Substitutions in an antibody Fv modelled against ribonuclease VapC

The target, bacterial ribonuclease VapC: MKHLLDTHVAVWWLTDDRRLTRAHARVLERAERSGTPVGLSAISLWEIAKLVERRRIELDQTIDESLAELEAHPGFAVLPLSARIAVESTRLGARFPSDPVDQIIAATARCHALTLLTVDERIIESGAVAVG

The starting Fv: VH: EVQLQESGPSLVKPSQTLSLTCSVTGDSISDNGWSWIRKFPGNKLEYMGYIKEDGSTYYHPSLKSRISITRDTSKNQYYLQLNSVTTEDTATYYCASFYKEVWGAGTTVTVSS VL: DIVLTQSPATLSVTPGDSVSLSCRASQSIDTFLHWYQQKSHESPRLLIKYASQLNSGIPSRFSGSGSGTDFTLSINSVETEDFGMYFCQQARDSPLTFGGGTKLEIK

Structure prediction before any mutation:
Amino acid sequence: MKHLLDTHVAVWWLTDDRRLTRAHARVLERAERSGTPVGLSAISLWEIAKLVERRRIELDQTIDESLAELEAHPGFAVLPLSARIAVESTRLGARFPSDPVDQIIAATARCHALTLLTVDERIIESGAVAVG
Amino acid sequence: EVQLQESGPSLVKPSQTLSLTCSVTGDSISDNGWSWIRKFPGNKLEYMGYIKEDGSTYYHPSLKSRISITRDTSKNQYYLQLNSVTTEDTATYYCASFYKEVWGAGTTVTVSS
Amino acid sequence: DIVLTQSPATLSVTPGDSVSLSCRASQSIDTFLHWYQQKSHESPRLLIKYASQLNSGIPSRFSGSGSGTDFTLSINSVETEDFGMYFCQQARDSPLTFGGGTKLEIK
């Protein structure tokens, strides 16, 4: 496992959204061909559920069905929060954004030595996590 | 393109309050973090403090009793207040974006009778 | 507060020389160390972020290295526009702090 998705990149891949960059699409295609799962933080599951609740995205199935399929999908590895990740989320540097979901995702990437796929300029500029 | 411009007095008397404004173009004040930094005579830099996107403020401990950083989203500006100034507060004052590292040109403030 | 100590205080060189500037932190700051250049009458300019990442638009003759407490800024073949002040700055913890600076001057 070499990569972790931020929530938006995961949603764009799952919904075939044109906002998914070609660079990220190529990384995901390569991982799929090699049979290597892509990481997803468990907090991203919660964030997807909130996006559906707030009607910011629409899915073809119920949120229950969609998240169950995502957890069961062999192309993904859902990574739980841990004490180590919780502590690491407080050590991302002073210039990391305040959003706790972003902090947990970045800490998950750091603790698992993964490259985070994101387009968030503040996370990229932070230098706290390897980005792809 | 994000641009920052400092404005305010160039001369302030001891014991008064120094008030500076940073005008921001090319970004929304509420979507970023914003800093004040100063350079003393002798080329020493001090990170005075910053305000983050959620409105939380972080001040240098030596200034904490005298400093205030605030923002006005309707004017796309943020502000420095430094109370009870002395001649040791004579410096060039810079505003800067916290995450993107874009700096203003600086404004020199002299504290003198 | 995290104290940053820069050395040497002044470095006199001839254009074309290669130089290294040191920054040492009073405690580990991982890679949360930035390098700035400031020329006379200009605002500081970010050169290196996060110890080793070259900022956009900065010439490749600049490079940074180190982690933990010991950091180095290297300039390969100094050019005349490179003379001025160099500051390290830590972004690990608030308050953010600067080093005392190194003056790079023509010999």
């Amino acid at each position: 496992m070499k990569h972790l998705l931020d929530t938006h990149v995961a949603v764009w891949w799952l919904t075939d959204d044109r906002r998914l960059t070609r660079a990220h699409a190529r990384v995901l295609e390569r991982a799929e061909r090699s049979g290597t799962p892509v990481g997803l933080s468990a907090i991203s599951l919660w964030e997807i559920a909130k996006l559906v609740e707030r009607r910011r995205i629409e899915l073809d199935q119920t949120i229950d069905e969609s998240l169950a399929e995502l957890e069961a999908h062999p192309g993904f590895a859902v990574l739980p929060l841990s004490a180590r990740i919780a502590v690491e989320s407080t050590r991302l540097g002073a210039r990391f954004p305040s959003d706790p979901v972003d902090q947990i995702i970045a800490a998950t990437a750091r603790c698992h030595a993964l490259t985070l796929l994101t387009v968030d300029e503040r996370i990229i500029e932070s230098g706290a996590v390897a980005v792809g | 393109e994000v641009q920052l411009q400092e404005s305010g007095p160039s001369l302030v008397k001891p014991s008064q309050t120094l008030s500076l404004t940073c005008s921001v173009t090319g970004d929304s004040i509420s979507d970023n973090g914003w800093s004040w930094i100063r350079k003393f005579p002798g080329n020493k830099l001090e990170y005075m403090g910053y305000i983050k996107e959620d409105g939380s403020t972080y001040y240098h401990p030596s200034l904490k009793s005298r400093i205030s950083i605030t923002r006005d989203t309707s004017k796309n500006q943020y502000y420095l207040q430094l109370n009870s100034v002395t001649t040791e507060d004579t410096a060039t004052y810079y505003c800067a974006s916290f995450y993107k590292e874009v700096w203003g040109a600086g404004t020199t403030v002299t504290v003198s009778s | 507060d995290i104290v940053l100590t820069q050395s040497p205080a002044t470095l006199s060189v001839t254009p074309g020389d290669s130089v290294s500037l040191s920054c040492r932190a009073s405690q580990s700051i991982d890679t949360f160390l930035h390098w700035y250049q400031q020329k006379s009458h200009e605002s500081p300019r970010l050169l290196i972020k996060y110890a080793s990442q070259l900022n956009s638009g900065i010439p490749s003759r600049f490079s940074g290295s180190g982690s933990g407490t010991d950091f180095t800024l290297s300039i390969n073949s100094v050019e005349t526009e490179d003379f001025g002040m160099y500051f390290c700055q830590q972004a690990r913890d608030s308050p953010l702090t600067f080093g005392g600076g190194t003056k790079l001057e023509i010999k």

The site comprised the target loop from R91 to D99, helical residues E121, R122, E125 and S126, and the adjoining G127 and A128. All structures and binding outcomes here were computed, and none was measured. Antibody residues are labelled heavy-chain or light-chain and numbered sequentially along each chain; unlabelled contact partners belong to the target.

The first variant was light-chain K49R/A91S. Framework K49 formed a salt bridge with E125, and A91 in CDR-L3 made a backbone hydrogen bond with A94. The predicted interaction gained strength over the starting design. Both contacts survived, while the arginine added a hydrogen bond to the E125 backbone and the serine lay against R95. Either addition may have helped, and this became the working design.

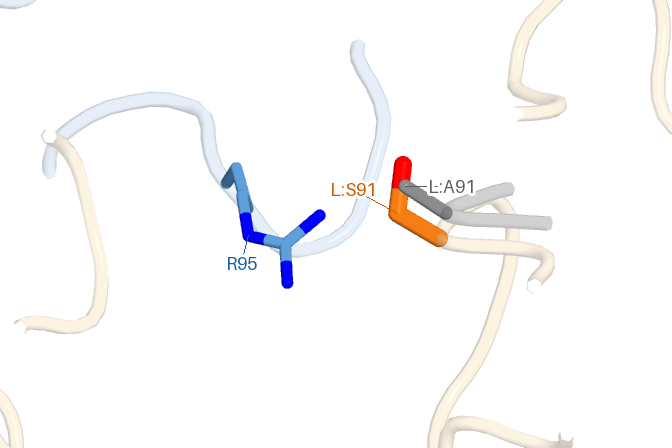
Light-chain A91S beside target R95, with the old side chain gray, the new one orange and the target blue. In every panel, a dashed line is a polar contact in that particular model; a bond that most other predictions lack is treated as absent in the text.

Heavy-chain Y50T/D54Q altered CDR-H2, where Y50 grazed A94 and D54 rested against S98. Against the target, it made for a far worse predicted binder than the working design. No reliable complex emerged, leaving the cause unclear.

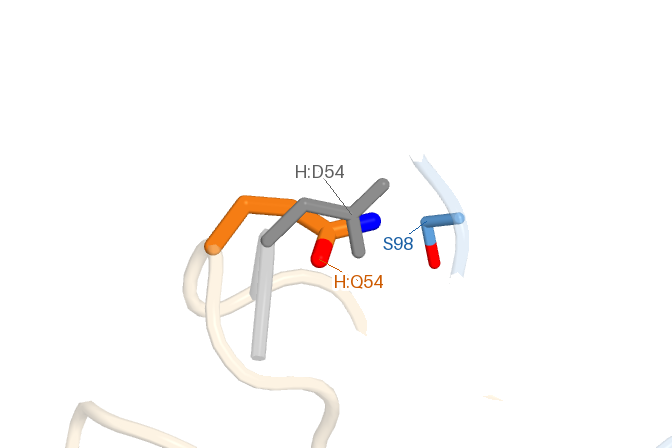
Heavy-chain D54Q near target S98, laid onto the earlier design's pose.

Heavy-chain K52Q was combined with light-chain F32A/S91A. K52 hydrogen-bonded to the backbone of A94 and F96, F32 in CDR-L1 covered L92 and G93, and S91 met A94 and R95. Beside the working design, predicted binding was far weaker. The Fv could not be placed with confidence, perhaps because several contacts along one loop were disturbed together.

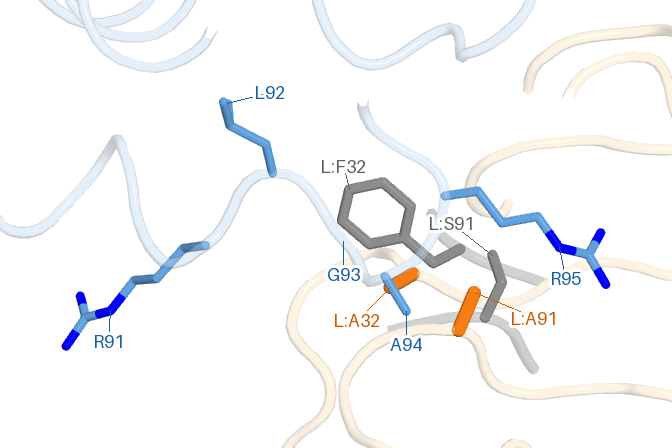
Light-chain S91A and F32A with target R91 through R95.

Heavy-chain Y99T came with light-chain Y50W/S91K. Y99 in CDR-H3 lay against R95, P97 and R122, while Y50 in CDR-L2 touched S126 and G127 and hydrogen-bonded to the S126 backbone. S91 adjoined R95. Their predicted effect was to weaken binding greatly. The binding mode was unresolved, but losing a broad ring and putting lysine beside R95 were both plausible costs.

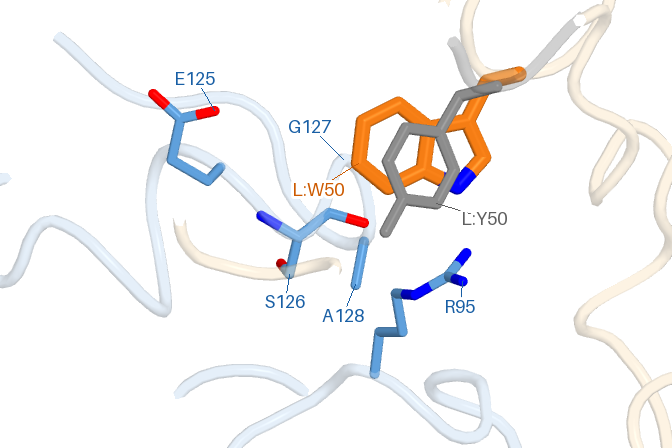
Light-chain Y50W near target R95 and E125 through A128, laid onto the earlier design's pose.

Heavy-chain D31F/Y50E replaced residues that only brushed R122 and A94, respectively. The pair likely disfavored complex formation, and by a wide margin. Neither newcomer kept a lasting contact, and heavy-chain K52 lost both bonds to the target backbone. Peripheral residues may thus have helped position their neighbors.

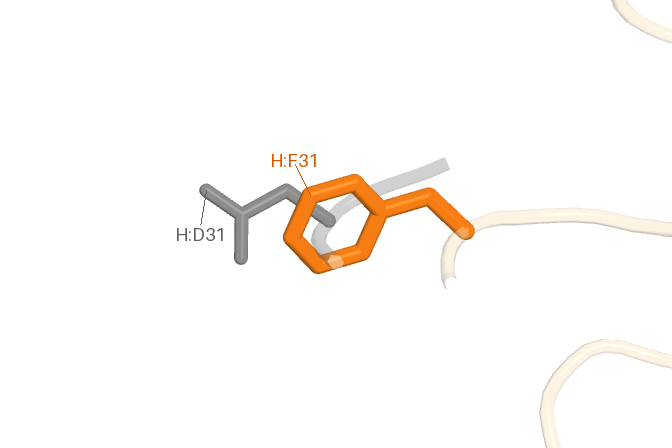
Heavy-chain D31F, with no target residue close enough to be drawn.

Light-chain F32P/S94N changed the ring over L92 and G93 and a serine with slight contact to A94. This variant lost much of its predicted affinity. The asparagine remained marginal and the proline made no consistent contact, suggesting that the loop missed its aromatic cover.

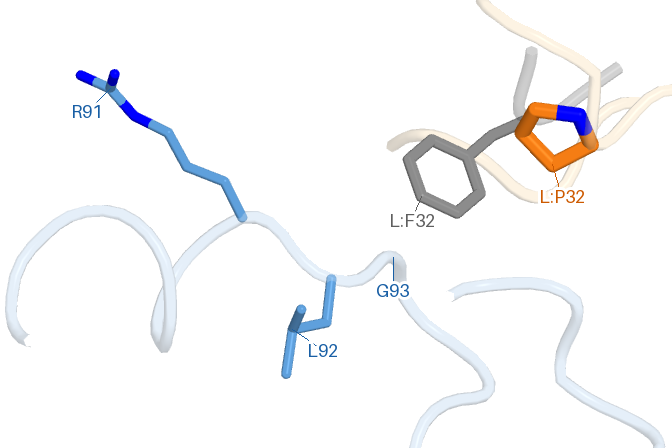
Light-chain F32P with target R91, L92 and G93.

Heavy-chain F98L was joined to light-chain S91D/R92Y. F98 in CDR-H3 contacted A94 and R95, S91 met the same pair, and R92 lay against the like-charged R91. The modelled interaction lost a great deal of strength against the working design. The aspartate formed a salt bridge with R95 and the tyrosine still touched R91, but the leucine no longer packed against R95 and heavy-chain Y99 lost R122. Burying a carboxylate may have cost more than its salt bridge repaid.

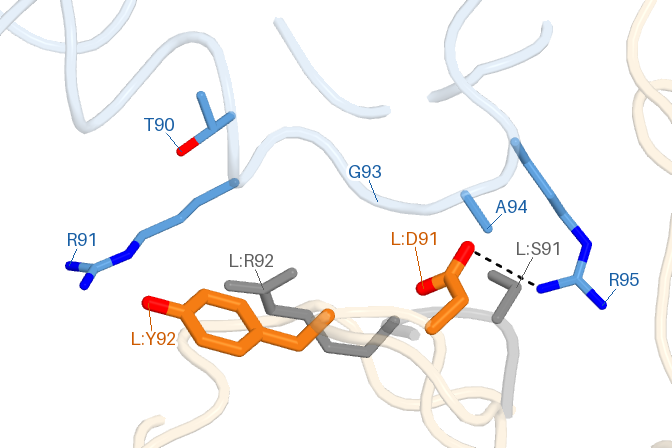
Light-chain S91D and R92Y with target T90, R91 and G93 through R95.

Heavy-chain E53D/Y99D shortened a glutamate that bonded to the S98 backbone and paired with R122, and removed the ring spanning R95, P97 and R122. The result was a far worse predicted binder. Heavy-chain D53 still engaged S98 and R122, but its partner substitution scarcely reached R95. Lost tyrosine packing was the likelier cause, since a small acid cannot cover the same surface.

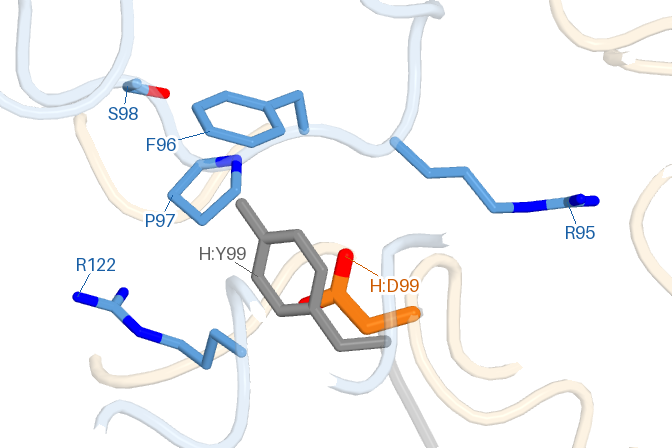
Heavy-chain Y99D with target R95 through S98 and R122.

Heavy-chain F98L was next paired with light-chain L96R. F98 lay against A94 and R95, which L96 in CDR-L3 touched only lightly. Relative to the working design, computed binding was much weaker. No dependable pose was found; a new positive charge near R95 may have been repelled.

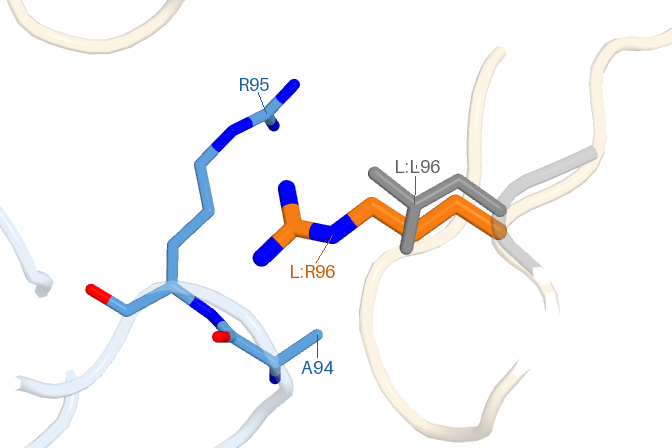
Light-chain L96R near target A94 and R95, laid onto the earlier design's pose.

Heavy-chain Y50H/K52L replaced the tyrosine at the edge of A94 and the lysine bonded to A94 and F96. The predicted effect was to weaken binding. Both positions lost touch with the target, and heavy-chain E53 and D54 gave up contacts with S98. Leucine cannot donate side-chain hydrogen bonds to backbone carbonyls, which probably contributed.

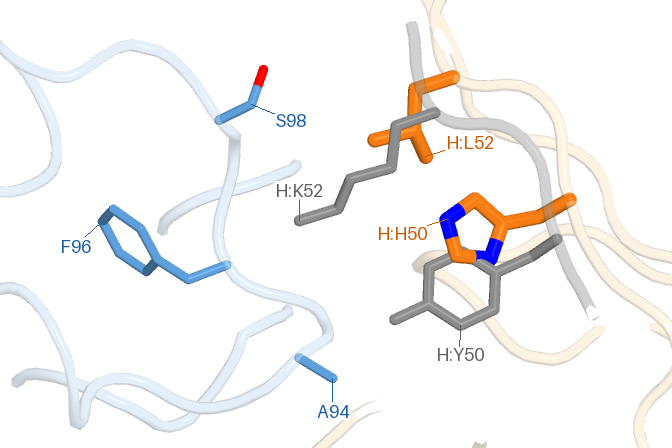
Heavy-chain K52L and Y50H with target A94, F96 and S98.

Heavy-chain F98H accompanied light-chain Y50L/L96Q. F98 and, more faintly, L96 contacted A94 and R95, while Y50 met S126 and G127. The combination likely disfavored complex formation. The histidine bonded to the A94 backbone but left R95, the glutamine bonded to R95, and the leucine kept the tyrosine's packing without its hydrogen bond. The new polar groups may have been a poor exchange for nonpolar surface around R95.

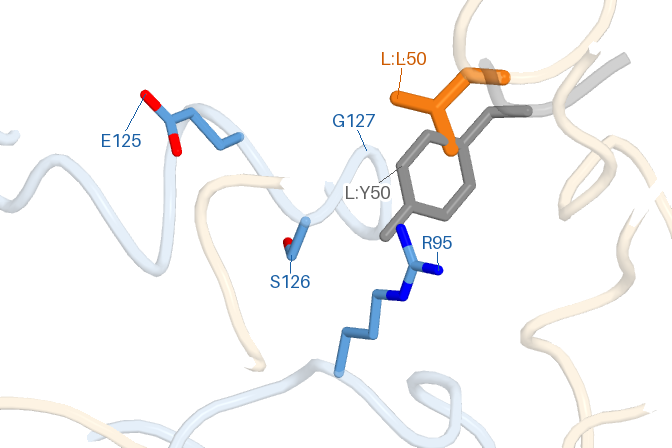
Light-chain Y50L with target R95, E125, S126 and G127.

Heavy-chain K52Q/Y99F/E101G altered the lysine holding the loop backbone, the tyrosine over P97, and a CDR-H3 glutamate that lay along R95 and formed a salt bridge with it. Predicted affinity fell sharply. With no trustworthy complex to inspect, the loss could not be assigned, although glycine leaves no side chain to flank R95.

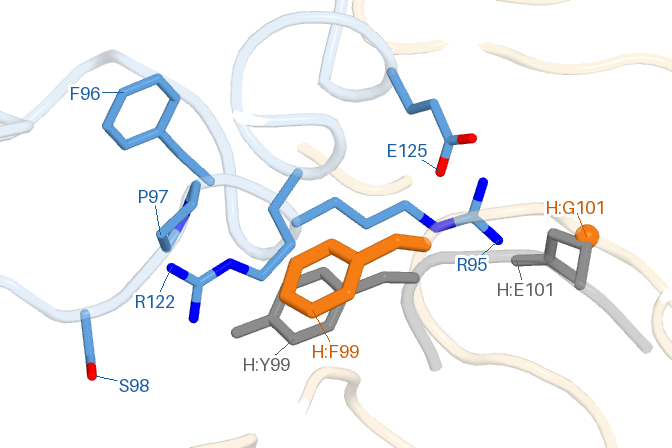
Heavy-chain Y99F and E101G with target R95 through S98, R122 and E125.

Heavy-chain K100H/E101M was combined with light-chain Y50I. K100 had no persistent contact, E101 paired with R95, and Y50 met S126 and G127. The predicted interaction gained strength over the working design. The histidine lay against E125 and hydrogen-bonded to it, the methionine ran alongside R95, and the isoleucine retained the packing with S126 and G127. Light-chain F32 also reached A128. The new hold on the helix and the nonpolar contacts apparently outweighed the lost salt bridge and hydrogen bonds, and all three substitutions were carried forward.

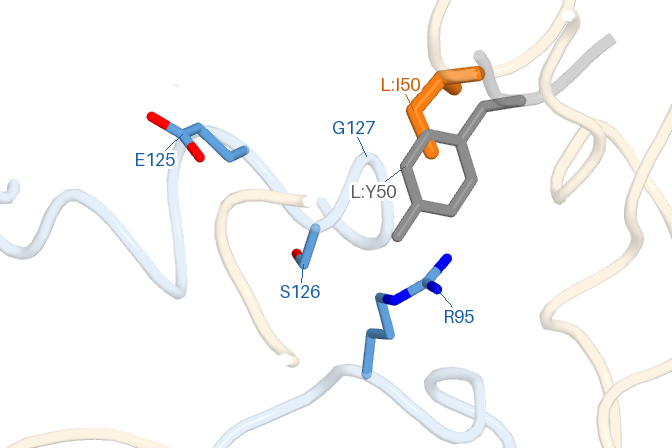
Light-chain Y50I with target R95, E125, S126 and G127.

Light-chain R49L/R92D removed two arginines. R49 now only skimmed E125, whereas R92 touched R91 and made a backbone hydrogen bond with A94. This made for a worse predicted binder. The leucine's contacts were slight, and the aspartate kept the backbone bond but lost R91. Despite its complementary charge, it was probably too short to replace that contact.

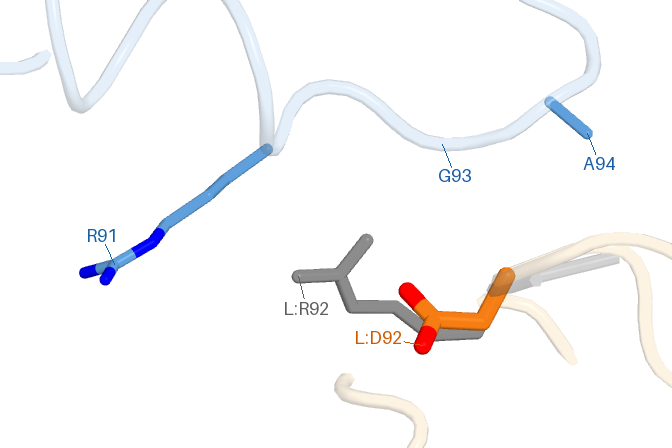
Light-chain R92D with target R91, G93 and A94.

Heavy-chain M101W and light-chain R49Y put aromatic rings in place of the methionine beside R95 and the arginine at the fringe of E125. Compared with the working design, modelled binding was weaker. Both rings kept similar contacts, but light-chain H34 and Q89 lost hydrogen bonds to R95, suggesting that the added bulk disturbed its pocket.

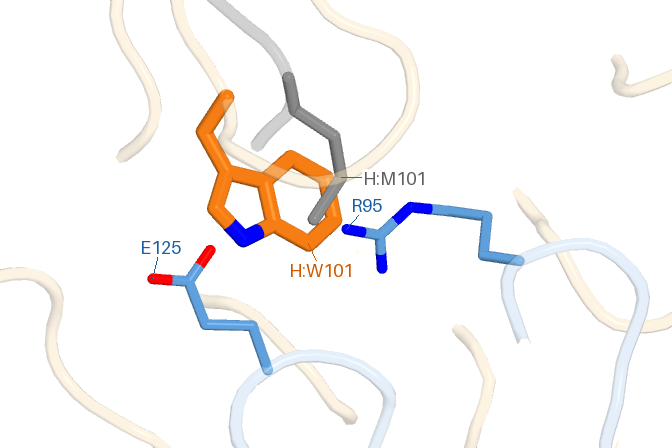
Heavy-chain M101W with target R95 and E125.

Heavy-chain F98L was tried with light-chain R92K. F98 lay against A94 and R95, and R92 against R91. The predicted effect was to strengthen binding. The leucine kept the packing and backbone bond with R95, while the lysine bonded to the R91 backbone and retained the bond with A94. Heavy-chain Y99 additionally reached F96, and heavy-chain H100 reached R122, so the fit may have tightened. This became the working design. F98L had also appeared in two much weaker variants, implying that its partners or its surroundings mattered.

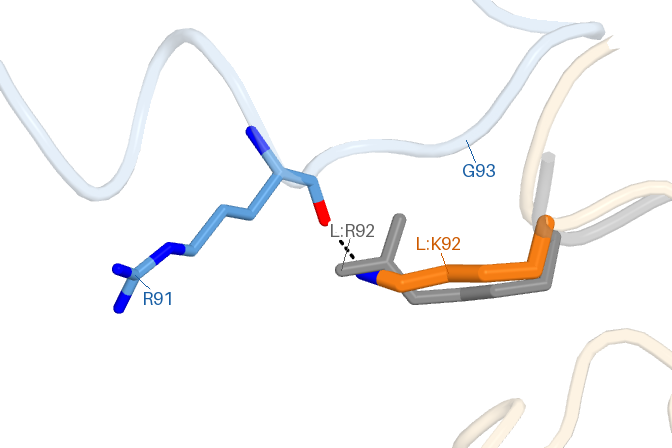
Light-chain R92K with target R91 and G93.

Heavy-chain M101Q came with light-chain F32H/R49K. M101 flanked R95, F32 covered L92, G93 and A128, and R49 grazed E125. The set likely disfavored complex formation. The glutamine added a hydrogen bond to R95 and the lysine stayed marginal. The histidine bonded to the S126 backbone and kept A128 but left L92 and G93, a loss the new bonds seemingly did not offset.

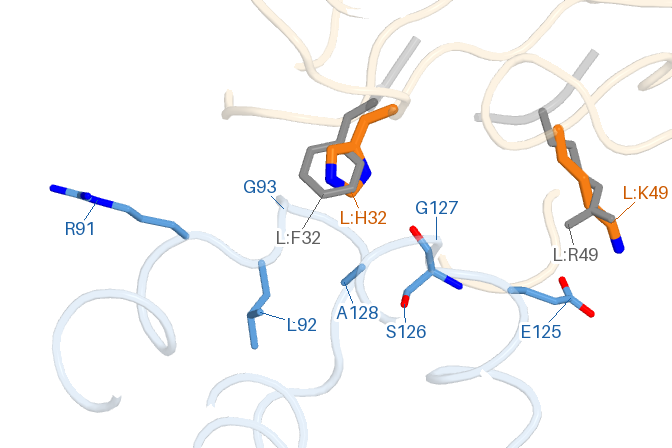
Light-chain F32H and R49K with target R91 through G93 and E125 through A128.

The best design therefore carried heavy-chain F98L/K100H/E101M and light-chain K49R/Y50I/A91S/R92K. Its interface was modelled with confidence, and it was predicted to bind far better than the starting Fv.

Its sequence: VH: EVQLQESGPSLVKPSQTLSLTCSVTGDSISDNGWSWIRKFPGNKLEYMGYIKEDGSTYYHPSLKSRISITRDTSKNQYYLQLNSVTTEDTATYYCASLYHMVWGAGTTVTVSS VL: DIVLTQSPATLSVTPGDSVSLSCRASQSIDTFLHWYQQKSHESPRLLIRIASQLNSGIPSRFSGSGSGTDFTLSINSVETEDFGMYFCQQSKDSPLTFGGGTKLEIK

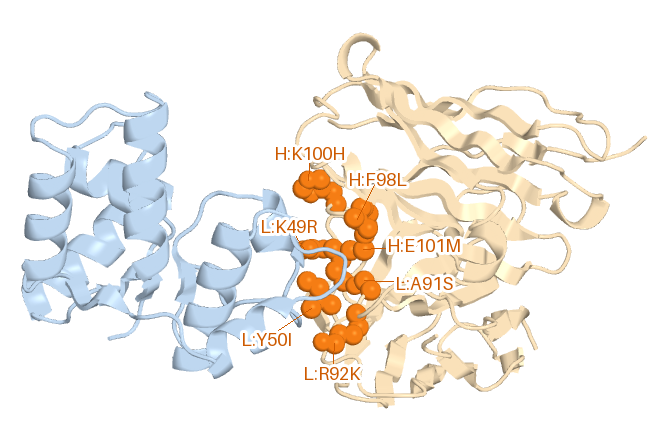
The whole final complex, with the target pale blue, the Fv pale orange and side chains that differ from the start as orange spheres.

Because substitutions were always made in groups, the preferences at single positions remain inferences. The predictions favor surrounding target R95 with uncharged side chains: leucine, tyrosine and methionine at heavy-chain 98, 99 and 101, and a small serine at light-chain 91. The tyrosine also bridges to F96, P97 and R122. They favor lysines at heavy-chain 52 and light-chain 92 to bond with the loop backbone, and phenylalanine at light-chain 32 over L92, G93 and A128. Toward the helix, they favor heavy-chain H100 against E121, R122 and E125, heavy-chain E53 between S98 and R122, and a nonpolar light-chain I50 beside G127.

The predictions argue against new charges or excess bulk around R95, and against trading nonpolar cover for an extra hydrogen bond. They also counsel care with heavy-chain Y50, since every variant that replaced it was computed to bind worse, despite its slight contact with the target.